The target is a putative nucleotidyltransferase with an HDIG domain, from Bacillales.

Target sequence: MYDVLLDSQSLFLQLFNMYNGEQEWEKGKALFVSISCRDLATANHSLVVGYIAYHITINIRLASCNAERMFLAGLLHDIGKLSMPDSILKSSQRLNTEERKLVIEHVKVGHDALKQLDFGPDILQFCYSHHERLDGSGYPQGTTNLNEIGCIAAISDIYSALKLPRSYRSNCLSDKEIIEFLFQYDNQFNRNYTYILKSFLNKRSSNNLSKIDELIIK

Starting minibinder sequence: MSLSELYRATVERYARASVEELKRAAEELRRKIKRAARAGDYDALGRYVLSYTTVALRYRILKKELEAQ

Co-folded model of the target and the binder:
Amino acid sequence: MYDVLLDSQSLFLQLFNMYNGEQEWEKGKALFVSISCRDLATANHSLVVGYIAYHITINIRLASCNAERMFLAGLLHDIGKLSMPDSILKSSQRLNTEERKLVIEHVKVGHDALKQLDFGPDILQFCYSHHERLDGSGYPQGTTNLNEIGCIAAISDIYSALKLPRSYRSNCLSDKEIIEFLFQYDNQFNRNYTYILKSFLNKRSSNNLSKIDELIIK
Amino acid sequence: MSLSELYRATVERYARASVEELKRAAEELRRKIKRAARAGDYDALGRYVLSYTTVALRYRILKKELEAQ
Repeated sequence: MYDVLLDSQSLFLQLFNMYNGEQEWEKGKALFVSISCRDLATANHSLVVGYIAYHITINIRLASCNAERMFLAGLLHDIGKLSMPDSILKSSQRLNTEERKLVIEHVKVGHDALKQLDFGPDILQFCYSHHERLDGSGYPQGTTNLNEIGCIAAISDIYSALKLPRSYRSNCLSDKEIIEFLFQYDNQFNRNYTYILKSFLNKRSSNNLSKIDELIIK
Repeated sequence: MSLSELYRATVERYARASVEELKRAAEELRRKIKRAARAGDYDALGRYVLSYTTVALRYRILKKELEAQ
């Protein structure tokens, strides 16, 4: 009944009210509006990525990165998709070799755009790393030296990609199925952060049931 | 003009551009992005970023093709 997207939108409103007038946040909002106008599915994905990154980060003991900034980073991580043709953005078909080259490049183009706008290094790192994997199978670098931000970005991006409906089919995974996937591939995804995500998702489910009970009791 | 219309126009405008033409266009758009950001002109900012990322993507792809030859 409750939708992770609705909670993501609520966090968006809360944080942008809190940081109203702050230059980096105002630039971020402007870019997110552009993403939304270009492709709503990408905007919804980006909201959920930011929401999940926020909640993973807030629950890391002695985190070196800031959770509110991880929300902003997730919101902007796919900015390079502004340059993707509609045939790729809206397609449910397999991509050919040339289309795959374009998709891989969206990371680098997005990172460059954010750098030109003087976004902080944490936001740049999130954008650059969200397709990297711990075993070096990711892109654009294929690194095995993924830091805290990269690990958060990878998990948050995959969660949203598996959770939200696809234009071709409504093959959404449940939270349980997504967590099982992440543990199955713990050579690619940080196992401790997967546990944090699991704990958060369980707590969120309990809170939603309590909220429904409050409305009924009246 | 919608952002989808701007995207298509940008692709058409630079379809036959050389690497050097794309580089110059990207540099000009970079300056416009920074100007729009300083002015708080968020509508212009969004449009310039779309054009910039489209030109930058084309530049990167074409440069790689030439280097592979």

Every structure and change in binding described here is a prediction, and none has been measured.

Q: The starting design is the first parent. On its third helix, Leu45 rests against target Leu117, while Arg60 forms a salt bridge with target Glu105, close to Lys108. Is Leu45Tyr + Arg60Glu a neutral change for binding?

A: No, it is predicted to be very detrimental, and the parent stays. The mutant cannot be placed reliably on the target. Glutamate may repel Glu105 and tyrosine may crowd the leucine's site, but their effects cannot be separated.

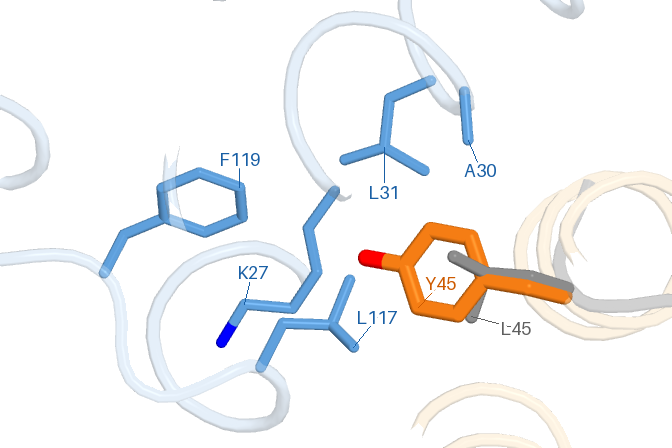
Leu45Tyr laid onto the parent's pose near target Lys27, Leu31 and Leu117, with the old side chain gray, the new one orange and target residues blue. The close-ups each come from a single predicted structure, whose polar contacts are dashed; only those that persist from model to model count as bonds in the text.

Q: Binder Tyr52, on helix 3, hydrogen bonds to target Asp112 and also lies against Ala113 and Gln116. Does Tyr52Gln weaken the interaction?

A: Yes, the modelled interaction weakens, so the edit is dropped. No dependable pose emerges. Glutamine can hydrogen bond, but probably cannot replace the ring's broad packing surface.

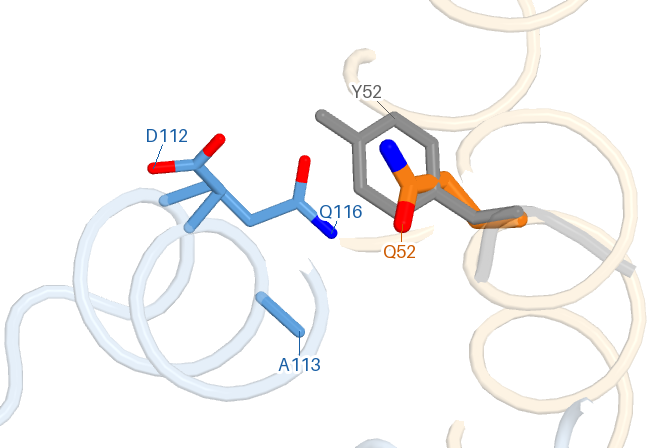
Tyr52Gln beside target Asp112, Ala113 and Gln116.

Q: Binder Thr54, on helix 3, only grazes target Leu82 and Ser83. Thr54Tyr: good idea or bad idea for binding?

A: Bad idea; predicted binding drops, and threonine stays. The mutant's placement is uncertain, though there may be too little room here for a ring.

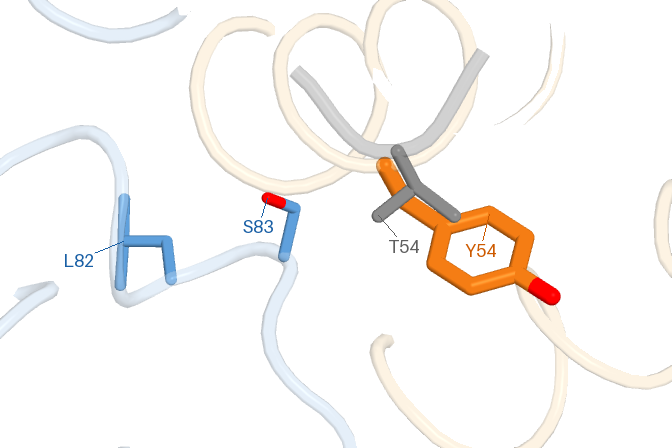
Thr54Tyr beside target Leu82 and Ser83.

Q: Binder Leu57, on helix 3, nestles among target Ser83, Met84, Leu102, Glu105 and Val109. With Leu57Ser, would the binder hold on more firmly?

A: No, it is expected to hold less firmly, and leucine is kept. The new contacts are unclear, but a small polar serine would likely leave this largely hydrophobic patch underfilled.

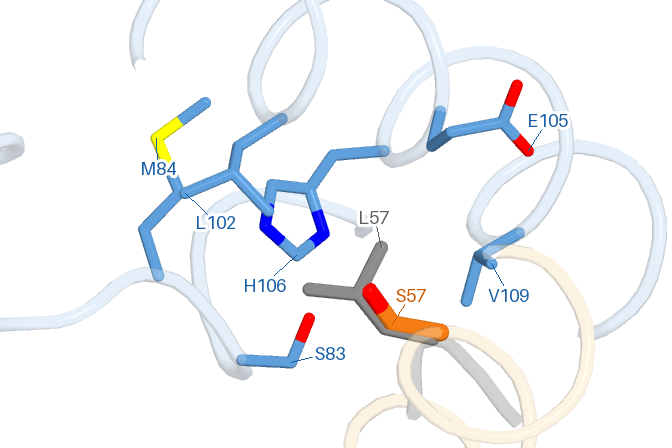
Leu57Ser among target Ser83, Met84, Leu102, Glu105 and Val109.

Q: Further along helix 3, binder Ile61 touches target Leu102. Is binding lost with Ile61Leu?

A: No, predicted binding is preserved, though with no clear gain the parent stays. Leucine touches the same residue, suggesting that either hydrophobic shape serves.

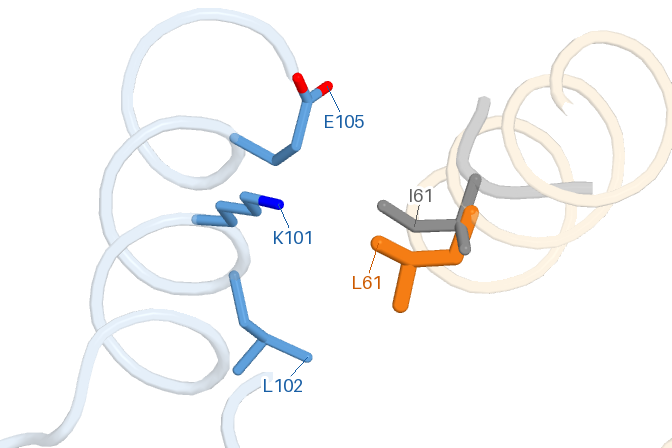
Ile61Leu near target Lys101, Leu102 and Glu105.

Q: Binder Tyr7, on helix 1, lies against target Arg38, Ser83, Met84 and Pro85, and hydrogen bonds to the Ser83 backbone. Good or bad for binding: Tyr7Trp?

A: Bad, by prediction, so tyrosine remains. The mutant has no trustworthy pose. Tryptophan is larger and lacks the hydroxyl, and either difference could matter.

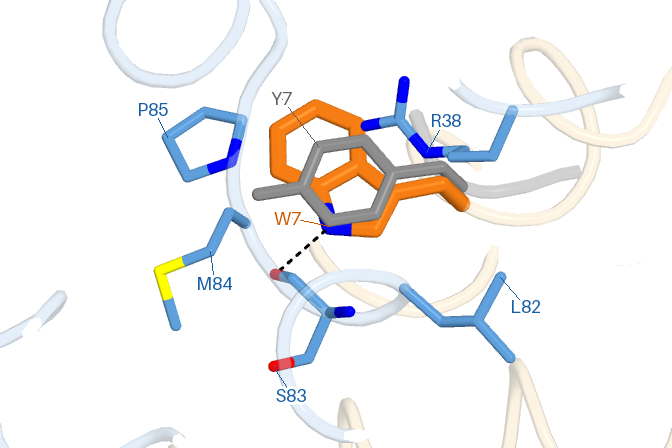
Tyr7Trp beside target Arg38, Ser83, Met84 and Pro85.

Q: Binder Leu3, on helix 1, touches target Ser34 and Cys37, while binder Leu57 fills the patch around target Met84 and Val109. Is Leu3Tyr + Leu57Tyr neutral for binding?

A: Yes, about neutral as computed, and the parent is unchanged. Tyr3 keeps both contacts, and Tyr57 keeps all but Met84. Both sites seem to tolerate a ring, although opposing effects could be cancelling.

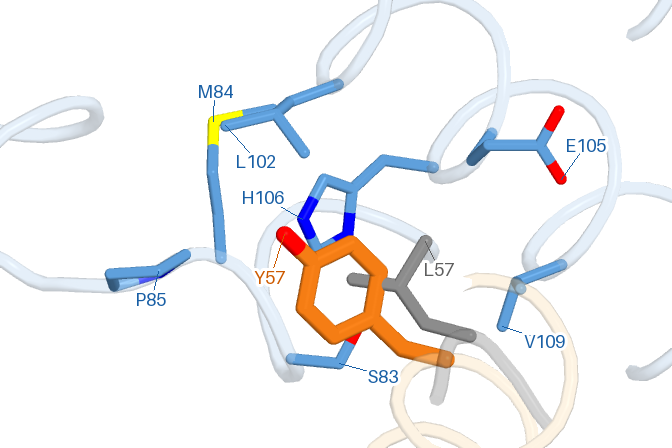
Leu57Tyr among target Ser83, Met84, Leu102, Glu105 and Val109.

Q: Binder Leu3 therefore still sits against target Ser34 and Cys37. Does Leu3Met weaken the interaction?

A: No, the predicted interaction tightens, and this mutant becomes the parent. Methionine keeps both contacts and adds target Arg38, probably helped by its long, flexible chain. Elsewhere, binder Leu50 now meets target Leu82, and binder Tyr7 loses its hydrogen bond to target Ser83.

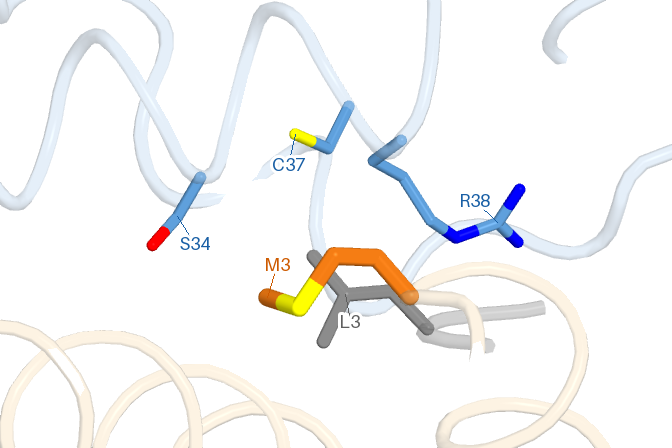
Leu3Met beside target Ser34, Cys37 and Arg38.

Q: Binder Thr53, on helix 3, presses against target Val109. Is Thr53Ala a good idea or a bad one?

A: A bad one; computed binding drops sharply, and the edit is discarded. Alanine only brushes target Ser83 and Val109, so it is probably too small to fill the space.

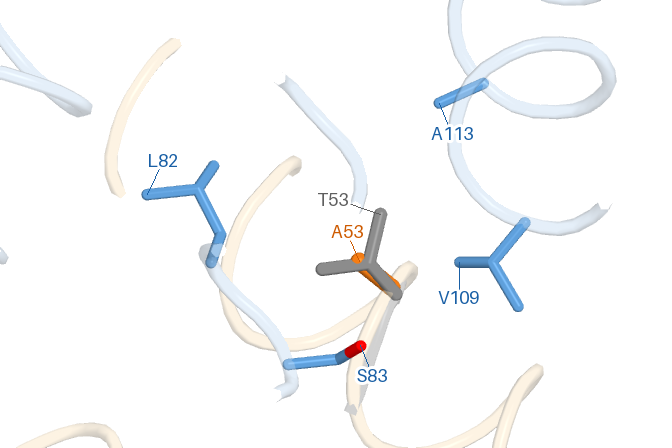
Thr53Ala near target Ser83, Val109 and Ala113.

Q: Binder Ser4, on helix 1, hardly reaches target Arg38, while binder Tyr52 covers target Asp112, Ala113 and Gln116. Would Ser4Gln + Tyr52Val give a firmer hold?

A: No, the predicted hold is far looser, and neither edit is kept. Gln4 lies against Arg38 and hydrogen bonds to its side chain and backbone, and binder Tyr7 regains its bond to target Ser83. Val52, however, makes no lasting contact. Losing the ring plausibly outweighs the new bonds, as Tyr52Gln also suggests, but neither edit is tested alone.

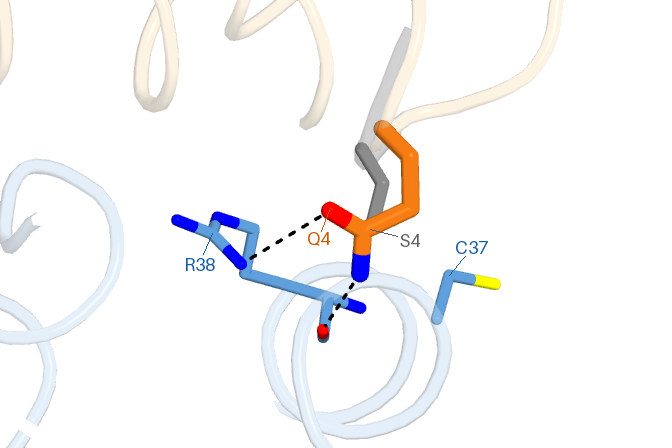
Ser4Gln beside target Cys37 and Arg38.

Q: Binder Lys64, late in helix 3, forms a salt bridge with target Glu105 but sits near the like charge of target Lys108. Is binding lost with Lys64Trp?

A: No, modelled binding is about the same, and the parent stays. Trp64 and binder Ile61 now touch target Lys101, while binder Leu57 leaves target Met84. New packing and reduced repulsion may offset the lost bridge.

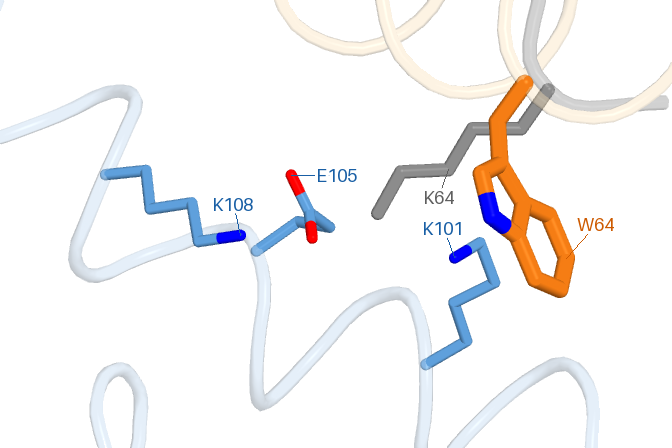
Lys64Trp near target Lys101, Glu105 and Lys108.

Q: Binder Arg30, on helix 2, leans on target Gln116. Good or bad for binding: Arg30Ala?

A: Good, with a large predicted gain, and this mutant is the new parent. Alanine still touches Gln116. Binder Arg60 gains a salt bridge to target Asp112, while binder Tyr52 loses its hydrogen bond to that residue. Removing a bulky, charged side chain may let the neighbouring surfaces settle together more favorably.

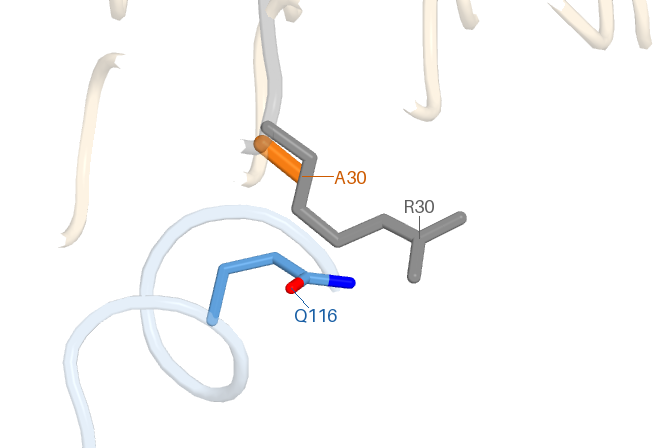
Arg30Ala beside target Gln116.

Q: Binder Thr53 still meets target Val109. Is Thr53Lys a neutral change?

A: No, it is computed to be highly detrimental, so threonine stays. No reliable pose is found, but lysine would likely force a long, charged chain into a confined spot. Together with the alanine result, this suggests a site particular about size.

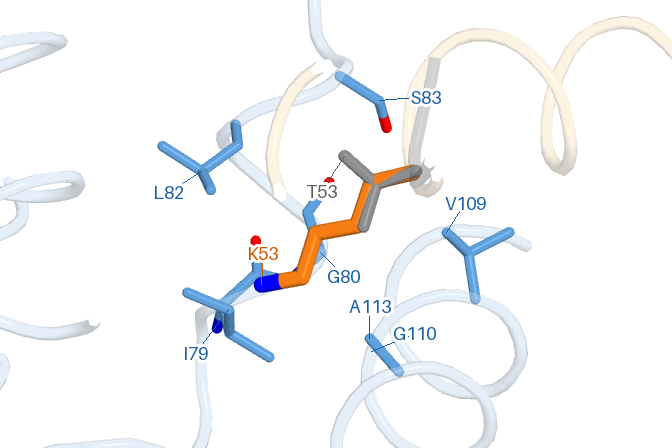
Thr53Lys laid onto the parent's pose among target Ile79, Leu82, Ser83, Val109 and Ala113.

Q: Binder Ile61 touches target Leu102, and binder Lys64 pairs with target Glu105. Does Ile61Asp + Lys64Tyr weaken the interaction?

A: Yes, greatly in the prediction, and the parent stands. Asp61 has no stable contact, and Tyr64 merely skims target Lys101. Binder Thr53 and Thr54 gain hydrogen bonds to target Ser83, but binder Ala30, Val49 and Leu57 lose contact with target Gln116, Ile79 and Met84, respectively. Since position 64 tolerated a ring earlier, a charge beside hydrophobic Leu102 is the likelier cause, though the pair cannot prove it.

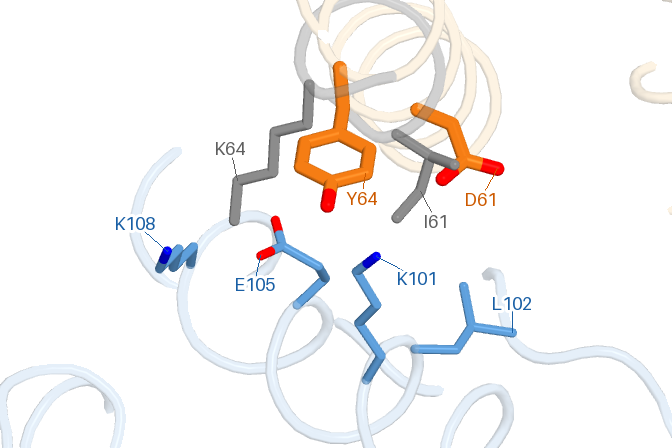
Ile61Asp + Lys64Tyr near target Lys101, Leu102, Glu105 and Lys108.

Q: In this parent, binder Tyr52 touches target Ala113 and Gln116 without bonding to Asp112. Tyr52Gln in this setting: good idea or bad idea?

A: Bad idea; predicted binding falls steeply, and tyrosine is retained. Gln52 hydrogen bonds to Gln116, but binder Ala30 loses its packing there, and binder Val49 leaves target Ile79. The ring's bulk appears to matter more than a hydrogen bond.

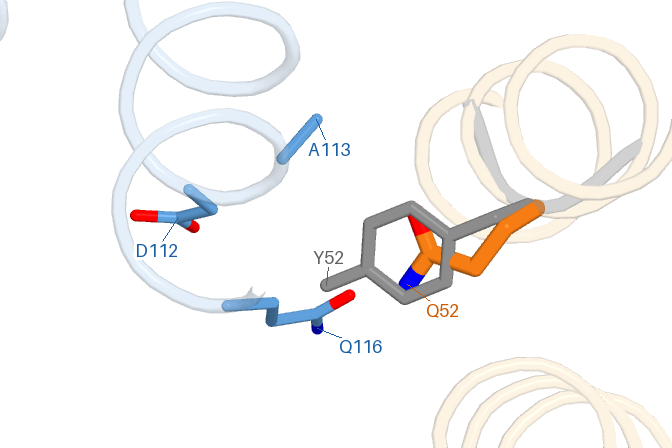
Tyr52Gln near target Asp112, Ala113 and Gln116.

Q: Binder Tyr7 lies against target Arg38, Ser83, Met84 and Pro85. Would the binder hold on more firmly with Tyr7Phe?

A: No, far less firmly as modelled, so the edit is dropped. Phenylalanine touches the same residues, and the parent's hydroxyl shows no hydrogen bond to the target. The contacts do not explain this loss.

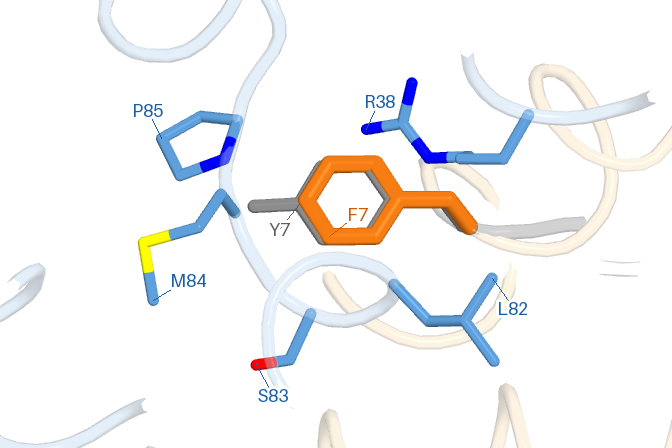
Tyr7Phe beside target Arg38, Ser83, Met84 and Pro85.

Q: Binder Ile33, on helix 2, touches target Leu117, and binder Leu50, on helix 3, touches target Leu82. Is binding lost with Ile33Met + Leu50Ser?

A: No, predicted binding improves, and both edits pass into the parent. Met33 spans target Gln116 and Leu117, while Ser50 scarcely reaches Leu82. Binder Ser4 and the backbone of binder Gly46 gain hydrogen bonds to target Arg38 and Ser34, respectively. Binder Leu45 picks up target Leu31, and binder Tyr52 gives up Gln116. The pair may shift the binder into a closer fit, but neither edit can be credited alone.

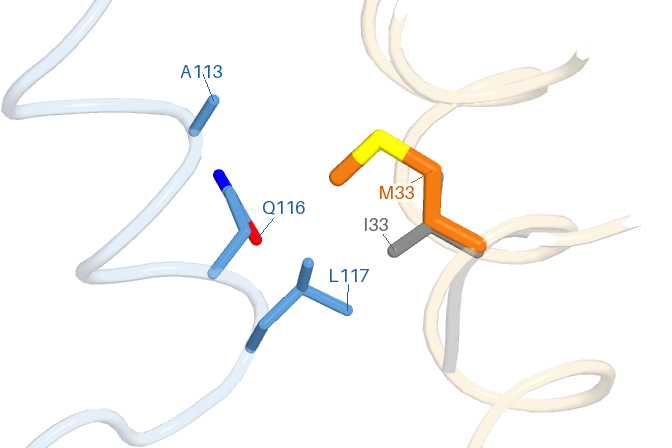
Ile33Met near target Ala113, Gln116 and Leu117.

Q: Binder Leu45 now sits among target Lys27, Leu31 and Leu117. Good or bad for binding: Leu45Trp?

A: Bad, with a large computed loss, and leucine stays. Tryptophan adds target Ala30, and binder Val49 trades target Ile79 for Leu117. Binder Ser4 loses its bond to target Arg38, and binder Ala37 leaves target Lys27. The big ring probably wedges the surrounding surfaces apart.

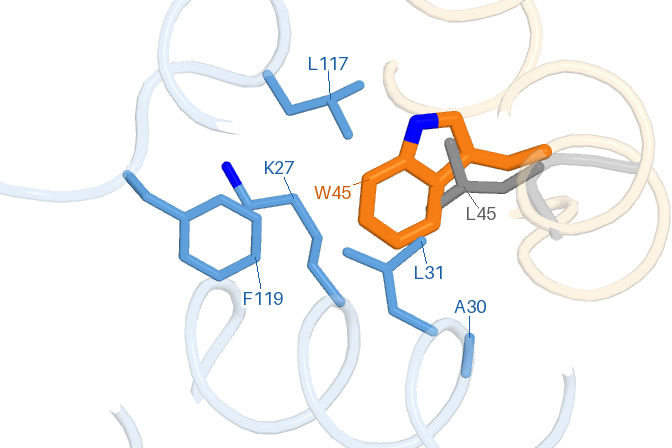
Leu45Trp among target Lys27, Ala30, Leu31 and Leu117.

The best design of the series carries Leu3Met + Arg30Ala + Ile33Met + Leu50Ser. It is predicted to bind far better than the start, and its interface is modelled with confidence.

Final sequence: MSMSELYRATVERYARASVEELKRAAEELARKMKRAARAGDYDALGRYVSSYTTVALRYRILKKELEAQ

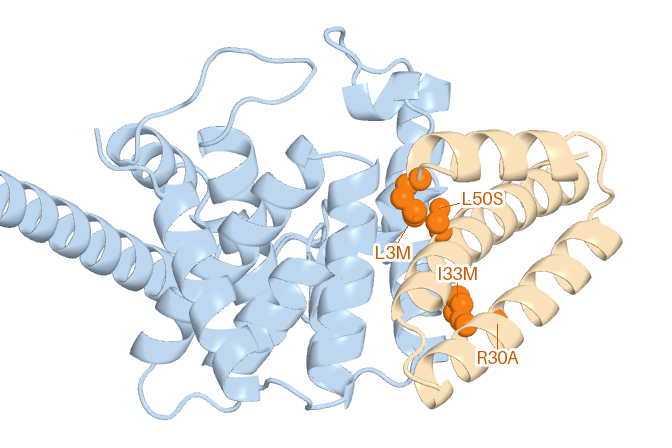
The whole final complex, with the target pale blue, the binder pale orange and the side chains that differ from the start as orange spheres.

Against this target, the predictions favor a closely fitted, mostly hydrophobic face on binder helix 3. That means leucine at 45 against target Leu31 and Leu117, tyrosine at 52 over target Ala113, and threonine at 53 on target Val109. It also means a sizeable hydrophobic residue at 57, and isoleucine or leucine at 61 beside target Leu102. Binder Arg60 pairs with target Glu105 and Asp112, whereas the salt bridge from binder Lys64 appears replaceable.

On the other binder helices, they favor methionine at 3 reaching target Arg38, tyrosine at 7 against the target's Met84 and Pro85 loop, and a small alanine at 30 beside target Gln116. Methionine at 33 is supported only together with serine at 50.

The predictions disfavor shrinking binder positions 52, 53 or 57, placing large rings at 45 or 54, putting lysine at 53, and exchanging Tyr7 for phenylalanine or tryptophan. Acidic residues at 60 and 61 also look risky, though each appears only in a double mutant.